# Mutations in a minibinder against the transcriptional regulator YdaS

The target is YdaS, a DNA-binding transcriptional regulator of the Cro superfamily from Hyphomicrobiales.

Target sequence: MENRDASLVSAIDRIGSAAKLATLVGVSPQALSQWRRVPPLRVLDVERVTGVPRHELRPDLYPAPCVPAPTEEAAA

Starting minibinder: SNPYLALAASMSRAEILEILDKIDRKLKKGKIKAGGSPENMREALAAMREIAKNDLSKDQSVFASAAKTILKENNWSWEDFLKLVEQQ

Structure prediction before any mutation:
């Protein structure tokens, strides 16, 4: 049973499938299937392809000093 | 309080990147005998390098915290990493 982080689930949902996300970031679907959180090396790639900001994917690695990502719903 | 932690927090971004590169090259050559997997350390170093290049924060304590987290996730001791940094 995998306990996936909510930001990873959101990233997969935005793309439509885990397999498609894997292709877009250049990892095998098997490697991505083992992720519980976005790995540190993949955070920026996942941000680029999904629009989920780095500070939502890994706030422990990329803290958000009030900088909205381009795809964040900052207009709200 | 920990002198190794204080040293890492005071280093410039360029110094950090240079030391990470040196450690990575030594791991590639098999010159570092560490308790964890060399492949995991090389992946950890690559991730730390990406943060150093892409984080606009000038707060080195934020970088040190991120590096500690990355090493923990790759089953490497922060203290062992700081010893490697000191040796460079």
């Amino acid at each position: 049973m995998e306990n996936r982080d909510a930001s990873l689930v959101s990233a997969i949902d935005r793309i439509g499938s885990a397999a498609k996300l894997a292709t877009l970031v250049g990892v095998s679907p098997q490697a991505l299937s083992q992720w519980r959180r976005v790995p540190p090396l993949r955070v920026l790639d996942v941000e680029r392809v999904t629009g989920v900001p780095r500070h939502e994917l890994r706030p422990d690695l990329y803290p958000a000093p009030c900088v909205p990502a381009p795809t964040e719903e900052a207009a709200a | 309080s920990n002198p190794y932690l204080a040293l890492a927090a005071s280093m410039s971004r360029a110094e950090i990147l240079e030391i990470l590169d040196k450690i990575d090259r030594k791991l590639k050559k098999g010159k570092i005998k560490a308790g964890g997997s060399p492949e995991n350390m090389r992946e950890a170093l690559a991730a730390m390098r990406e943060i150093a290049k892409n984080d606009l924060s000038k707060d080195q304590s934020v970088f040190a915290s991120a590096a500690k987290t990355i090493l923990k996730e790759n089953n490497w001791s922060w203290e062992d990493f700081l010893k490697l940094v000191e040796q460079q």

All structures and binding changes described here come from a computational model that predicts and scores interfaces, and none is measured.

## Val62Ala

Val62Ala is predicted to impair binding severely relative to the starting design. Val62, in the binder's fourth helix, rests against target Pro63, and with alanine the model finds no reliable complex. The branched side chain probably supplies nonpolar contact with the proline ring that a lone methyl group cannot.

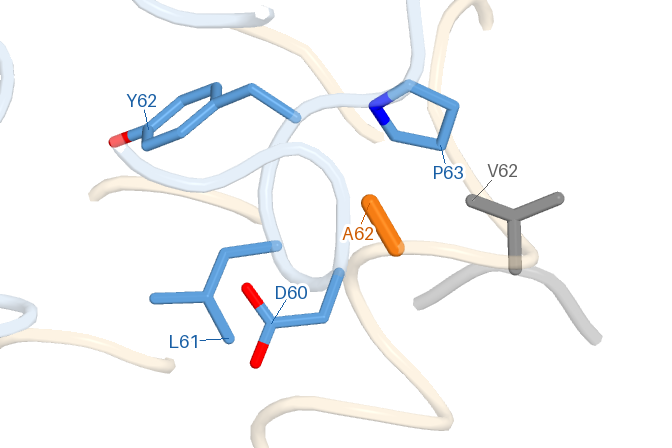
Val62Ala laid onto the earlier pose beside target Asp60, Leu61, Tyr62 and Pro63, with the old side chain gray, the new one orange and target residues blue. The close-ups each come from a single predicted structure, whose polar contacts are dashed; the description keeps to bonds found in a majority of the models.

## Ile70Leu

Ile70Leu underperforms the starting design in silico by a wide margin. In helix 4, the isoleucine lies against both Pro40 and Leu61 of the target, whereas the mutant cannot be placed with confidence. Leucine has the same size and similar hydrophobicity but branches further from the backbone, suggesting that shape matters here.

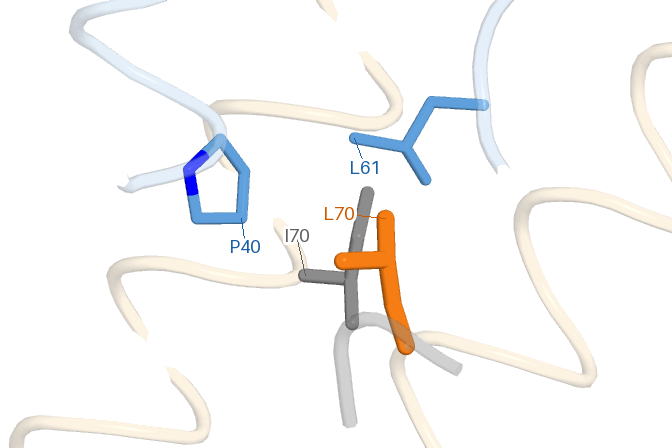
Ile70Leu with target Pro40 and Leu61.

## Glu50Lys

By the score, Glu50Lys is far inferior to the starting design. Glu50, in helix 3, only grazes target Leu44 and Tyr62, yet lysine leaves the binding mode uncertain. Such faint contacts do not explain the loss, although a positive charge may be unwelcome near this arginine-bearing surface.

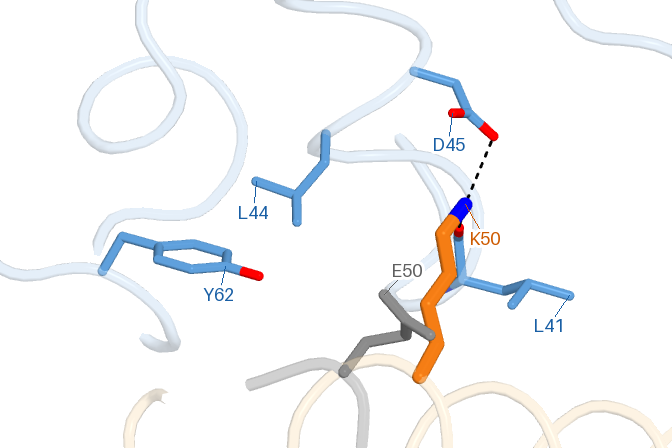
Glu50Lys with target Leu41, Leu44, Asp45 and Tyr62.

## Ala47Pro + Thr69Gly

Together, Ala47Pro + Thr69Gly are predicted to impair binding greatly. Ala47 in helix 3 sits against target Pro40 and Leu41, and Thr69 in helix 4 meets target Leu61. The double mutant yields no dependable complex. Proline disrupts helical hydrogen bonding, while glycine removes a side chain and loosens the backbone, so either could be responsible.

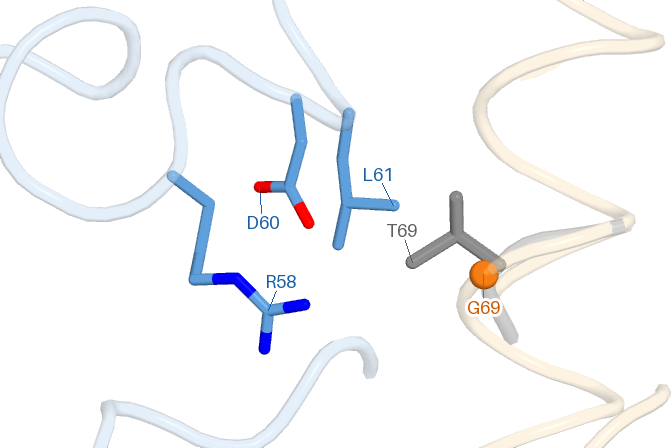
Thr69Gly laid onto the earlier pose, with target Arg58, Asp60 and Leu61.

## Asn54Tyr

Asn54Tyr outperforms the starting design in silico. At the end of helix 3, tyrosine keeps both of asparagine's interactions: contact with target Leu44 and a backbone hydrogen bond to target Arg54. The binder's Leu56 also comes to rest on target Pro65. The broad aromatic ring may cover Leu44 more effectively and help position the following loop. This mutant becomes the best design so far.

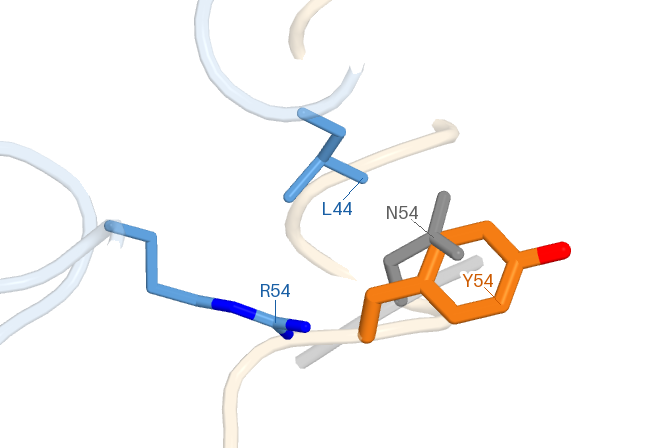
Asn54Tyr with target Leu44 and Arg54.

## Ile51Lys + Tyr54Ala

Ile51Lys + Tyr54Ala falls far below the best design so far by the score. In helix 3, Ile51 contacts target Leu61 and Tyr62, while Tyr54 covers target Leu44. With both replaced, no credible pose emerges. A charge against a hydrophobic patch and the removal of the ring are both plausible causes, and this design cannot separate them.

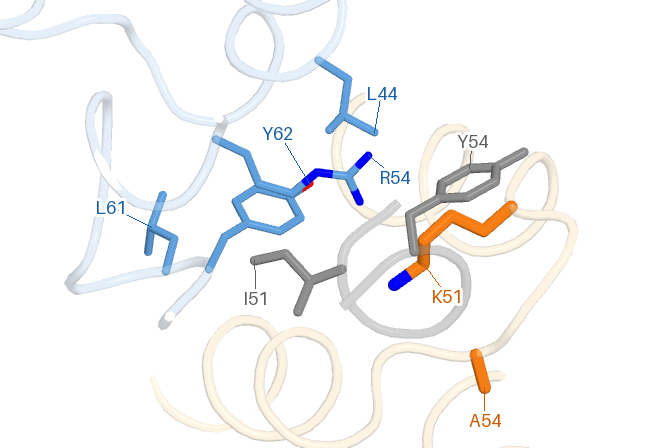
Tyr54Ala and Ile51Lys laid onto the earlier pose, with target Leu44, Arg54, Leu61 and Tyr62.

## Glu50Gln + Leu56Met

Glu50Gln + Leu56Met leaves predicted binding essentially unchanged. In the Tyr54 background, the binder's Glu50 leans on target Leu44, and glutamine does likewise. In the loop, methionine gives up leucine's contact with target Pro65 and merely brushes target Arg54. Unless the mutations offset each other, neither the negative charge nor the Pro65 contact is essential. The pair is not retained.

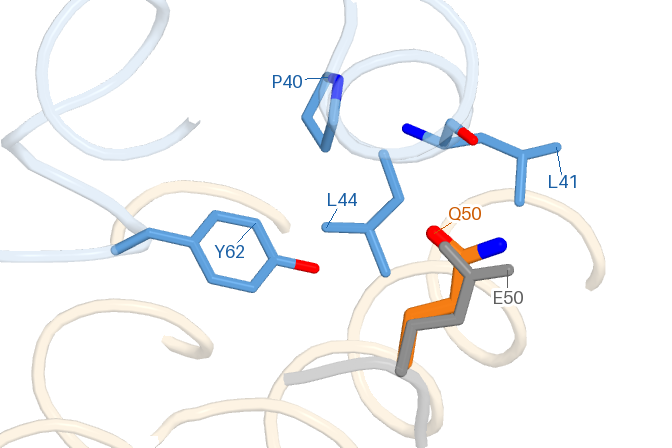
Glu50Gln with target Pro40, Leu41, Leu44 and Tyr62.

## Ala46Glu

In silico, Ala46Glu badly underperforms the best design so far. Ala46, in helix 3, makes only light contact with target Leu41, but glutamate leaves the model unable to settle on a complex. A longer, charged side chain may crowd the leucine or lose favorable contact with water.

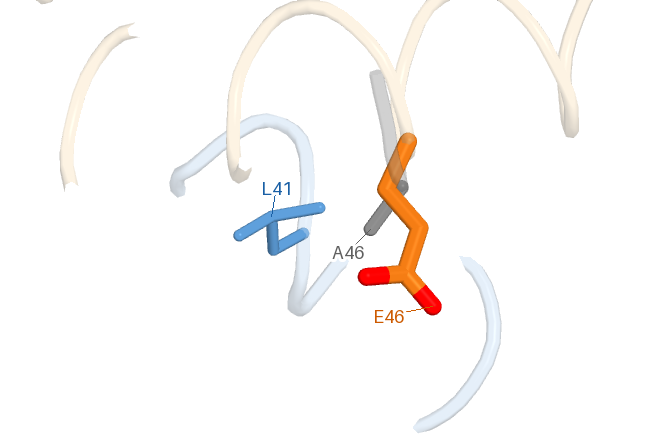
Ala46Glu with target Leu41.

## Gln60Pro

A large impairment of binding is predicted for Gln60Pro. Neither residue makes a consistent contact with the target, so the contacts offer no explanation. Proline may distort this early part of helix 4, which goes on to present Val62 and other binder interface residues.

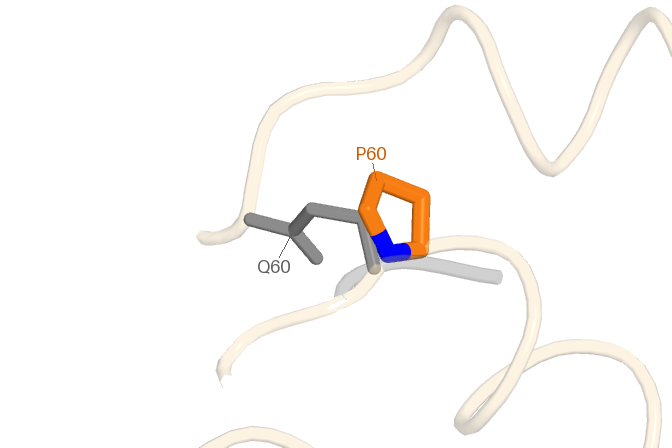
Gln60Pro, with no target residue close enough to be drawn.

## Tyr54Leu

Tyr54Leu is greatly inferior by the score to the best design so far. Tyrosine contacts target Leu44 and hydrogen-bonds through its backbone to target Arg54, whereas the leucine mutant has no well-defined pose. Since the smaller asparagine supports both interactions, hydrophobicity alone is evidently insufficient. A flat side chain with a polar group may suit this position better.

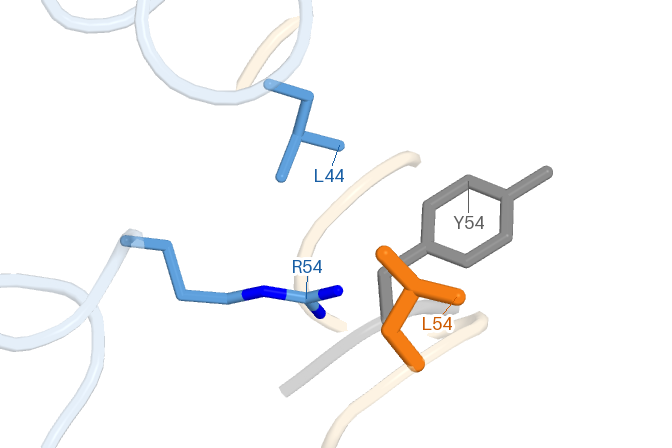
Tyr54Leu with target Leu44 and Arg54.

## Glu50Ala

Glu50Ala performs about as well in silico as the best design so far. Shortening the side chain reduces its contact with target Leu44 to a light touch, shared with target Tyr62. Glutamate therefore seems to contribute little on balance. The mutation is not carried forward.

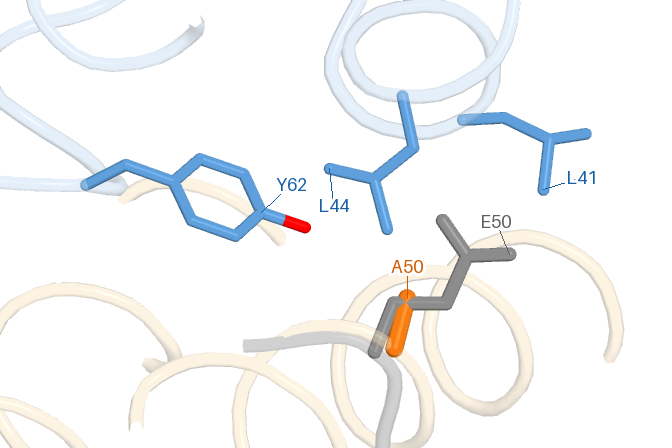
Glu50Ala with target Leu41, Leu44 and Tyr62.

## Ser57Met

Ser57Met is predicted to impair binding heavily. The serine, in the loop between helices 3 and 4, skims target Pro63, while methionine makes no lasting contact. The binder also loses the hydrogen bond from its Tyr54 backbone to target Arg54 and the contact of its Leu56 with target Pro65. These losses suggest that the bulkier residue shifts the loop and the adjoining helix end.

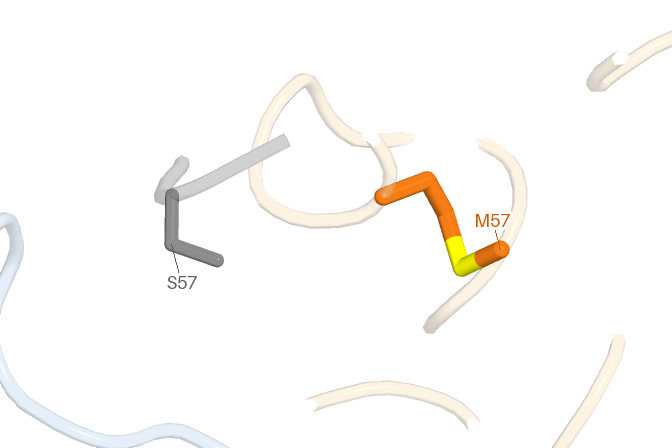
Ser57Met, with the old binder laid onto the new pose and no target residue close enough to be drawn.

## Glu73Arg

The score places Glu73Arg far below the best design so far. Glu73, in helix 4, forms salt bridges with target Arg37 and Arg58, despite lying near the similarly charged target Asp60. Arginine gives no trustworthy complex, probably because it turns two attractions into repulsions that Asp60 cannot offset.

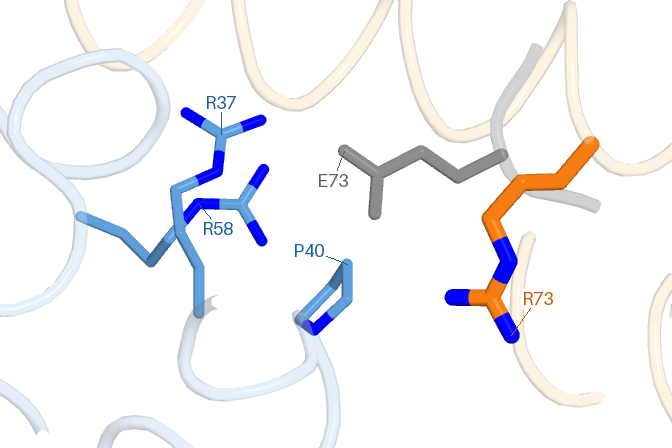
Glu73Arg laid onto the earlier pose, with target Arg37, Pro40 and Arg58.

## Glu50Leu

Glu50Leu makes no appreciable difference to predicted binding. Leucine lies against target Leu44 just as glutamate does, so extra hydrophobicity appears to earn nothing here. The best design so far keeps Glu50.

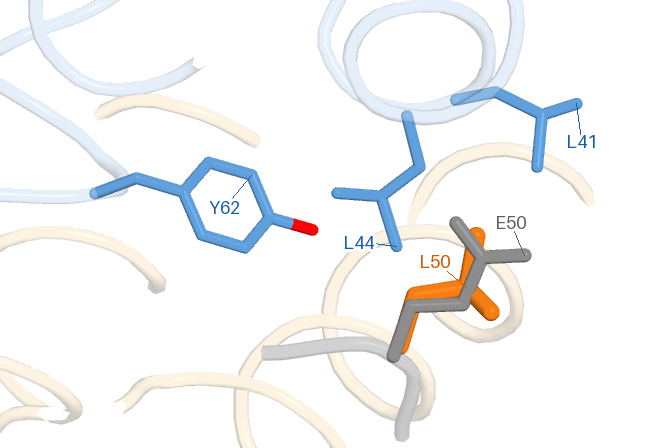
Glu50Leu with target Leu41, Leu44 and Tyr62.

## Glu43Gln

Glu43Gln underperforms the best design so far in silico. Glutamate in helix 3 rests on target Leu41, but glutamine scarcely reaches it, and the binder's Leu56 loses contact with target Pro65. As the two side chains are similar in size, the negative charge may help orient the binder, although no salt bridge is seen here.

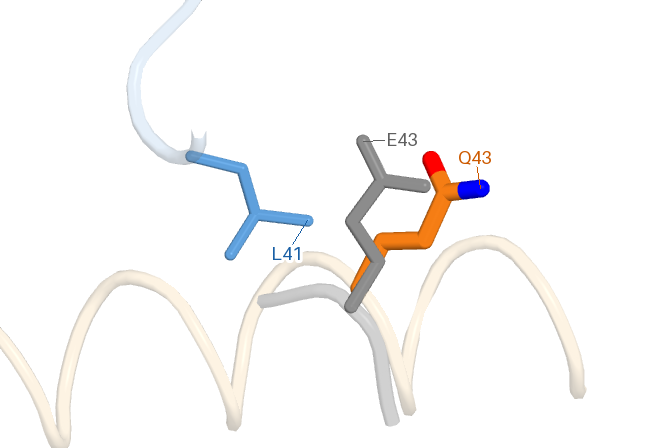
Glu43Gln with target Leu41.

## Ala66Val

Ala66Val is predicted to impair binding sharply. The alanine's methyl group, in helix 4, sits against target Leu61, and with valine the docking becomes uncertain. There is probably no room for two more methyl groups, and valine is also less favorable in a helix.

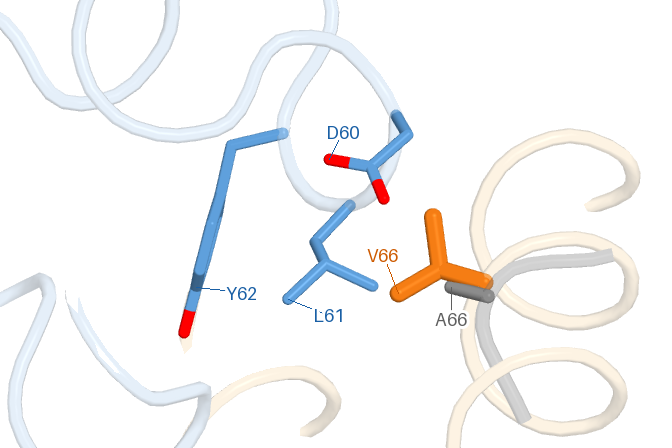
Ala66Val laid onto the earlier pose, with target Asp60, Leu61 and Tyr62.

## Pro3Ala + Asp55Glu

By the score, Pro3Ala + Asp55Glu is far superior to the best design so far. Position 3, in helix 1, has no stable target contact before or after. In the loop, Asp55 only grazes target Tyr62 and Pro63, whereas glutamate, one methylene longer, settles against both. Contact with target Leu41 also shifts from the binder's Glu43 to its Ala46. The added reach is a plausible source of the gain, but neither mutation is tested alone. Both are carried forward with Tyr54.

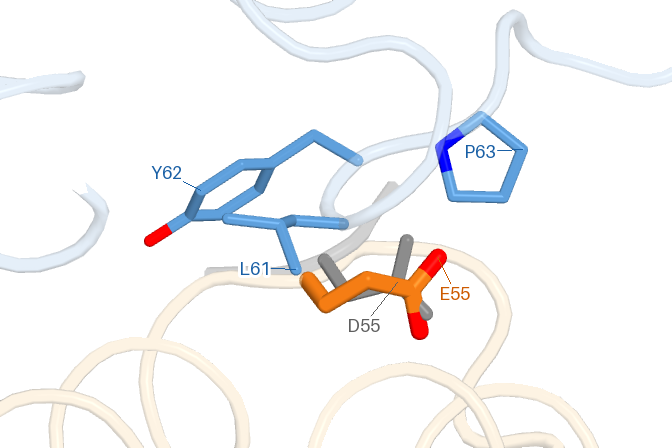
Asp55Glu with target Leu61, Tyr62 and Pro63.

## Met11Phe + Gln87Ser

Met11Phe + Gln87Ser underperforms the best design so far by a large margin in silico. Position 11 lies in a loop and position 87 in helix 5, and neither consistently touches the target in either design. Contact with target Leu41 passes back from the binder's Ala46 to its Glu43. This small rearrangement does not account for the loss, which may reflect an indirect effect on the binder's fold.

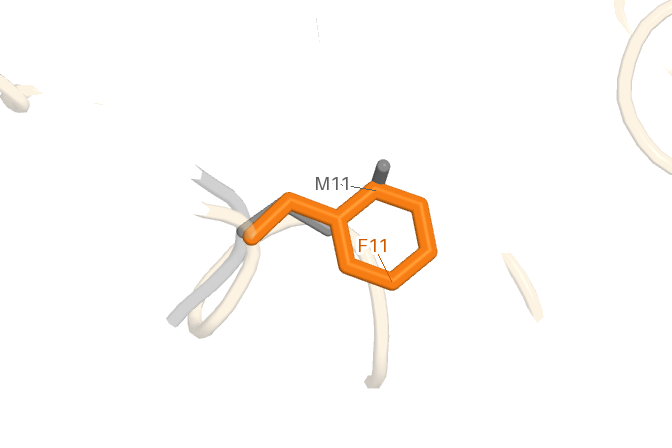
Met11Phe, with no target residue close enough to be drawn.

## Glu50Asn

Glu50Asn is predicted to improve binding over the best design so far. In this background, glutamate only brushes target Leu41, Leu44 and Tyr62, while asparagine sits firmly against Leu44. The binder's Glu43 again replaces its Ala46 on target Leu41. A short, neutral amide may fit particularly well, although glutamine, alanine and leucine, which bring no gain, are tested only in the earlier background. The mutation is retained.

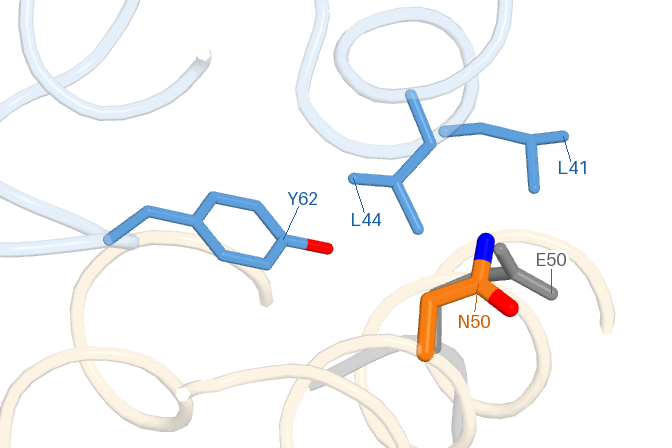
Glu50Asn with target Leu41, Leu44 and Tyr62.

## The resulting design and what the target favors

The best design overall carries Pro3Ala + Glu50Asn + Asn54Tyr + Asp55Glu. It far outperforms the starting design in silico, and its interface is predicted with confidence.

Final sequence: SNAYLALAASMSRAEILEILDKIDRKLKKGKIKAGGSPENMREALAAMRNIAKYELSKDQSVFASAAKTILKENNWSWEDFLKLVEQQ

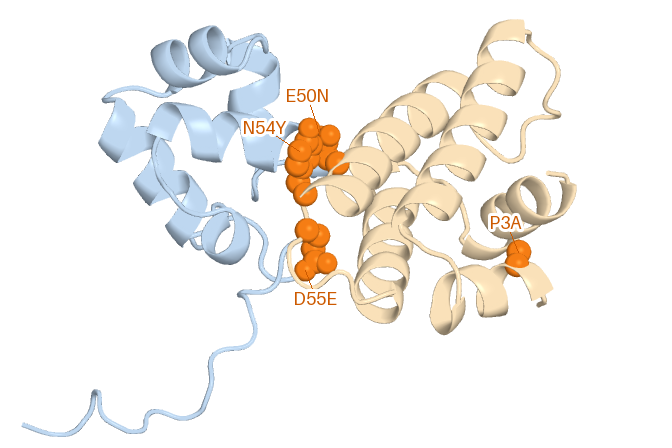
The whole final complex, with the target pale blue, the binder pale orange and side chains that differ from the start shown as orange spheres.

The predictions favor a close fit of binder helices 3 and 4 to a largely nonpolar target surface. Target Leu61 is central, surrounded by the binder's Ile51, Ala66, Thr69 and Ile70. Target Pro40 meets binder Ala47 and Ile70, and target Pro63 meets binder Val62. Size and shape appear critical: the model prefers alanine at 66, valine at 62 and isoleucine at 70 to even similar residues. The evidence for positions 47, 51 and 69 comes only from paired mutations.

Around this core, the predictions favor binder Tyr54 and Asn50 against target Leu44, with the backbone at 54 hydrogen-bonded to target Arg54. Glutamate is favored at binder position 73, facing target Arg37 and Arg58, and at 43, beside target Leu41. It probably also suits 55, where it reaches target Tyr62 and Pro63.

The model disfavors positive charge at binder positions 50 and 73, glutamate at 46, leucine at 54 and methionine at 57. Introducing proline or glycine into the binding helices also looks risky, and even mutations away from the interface can carry a large predicted cost.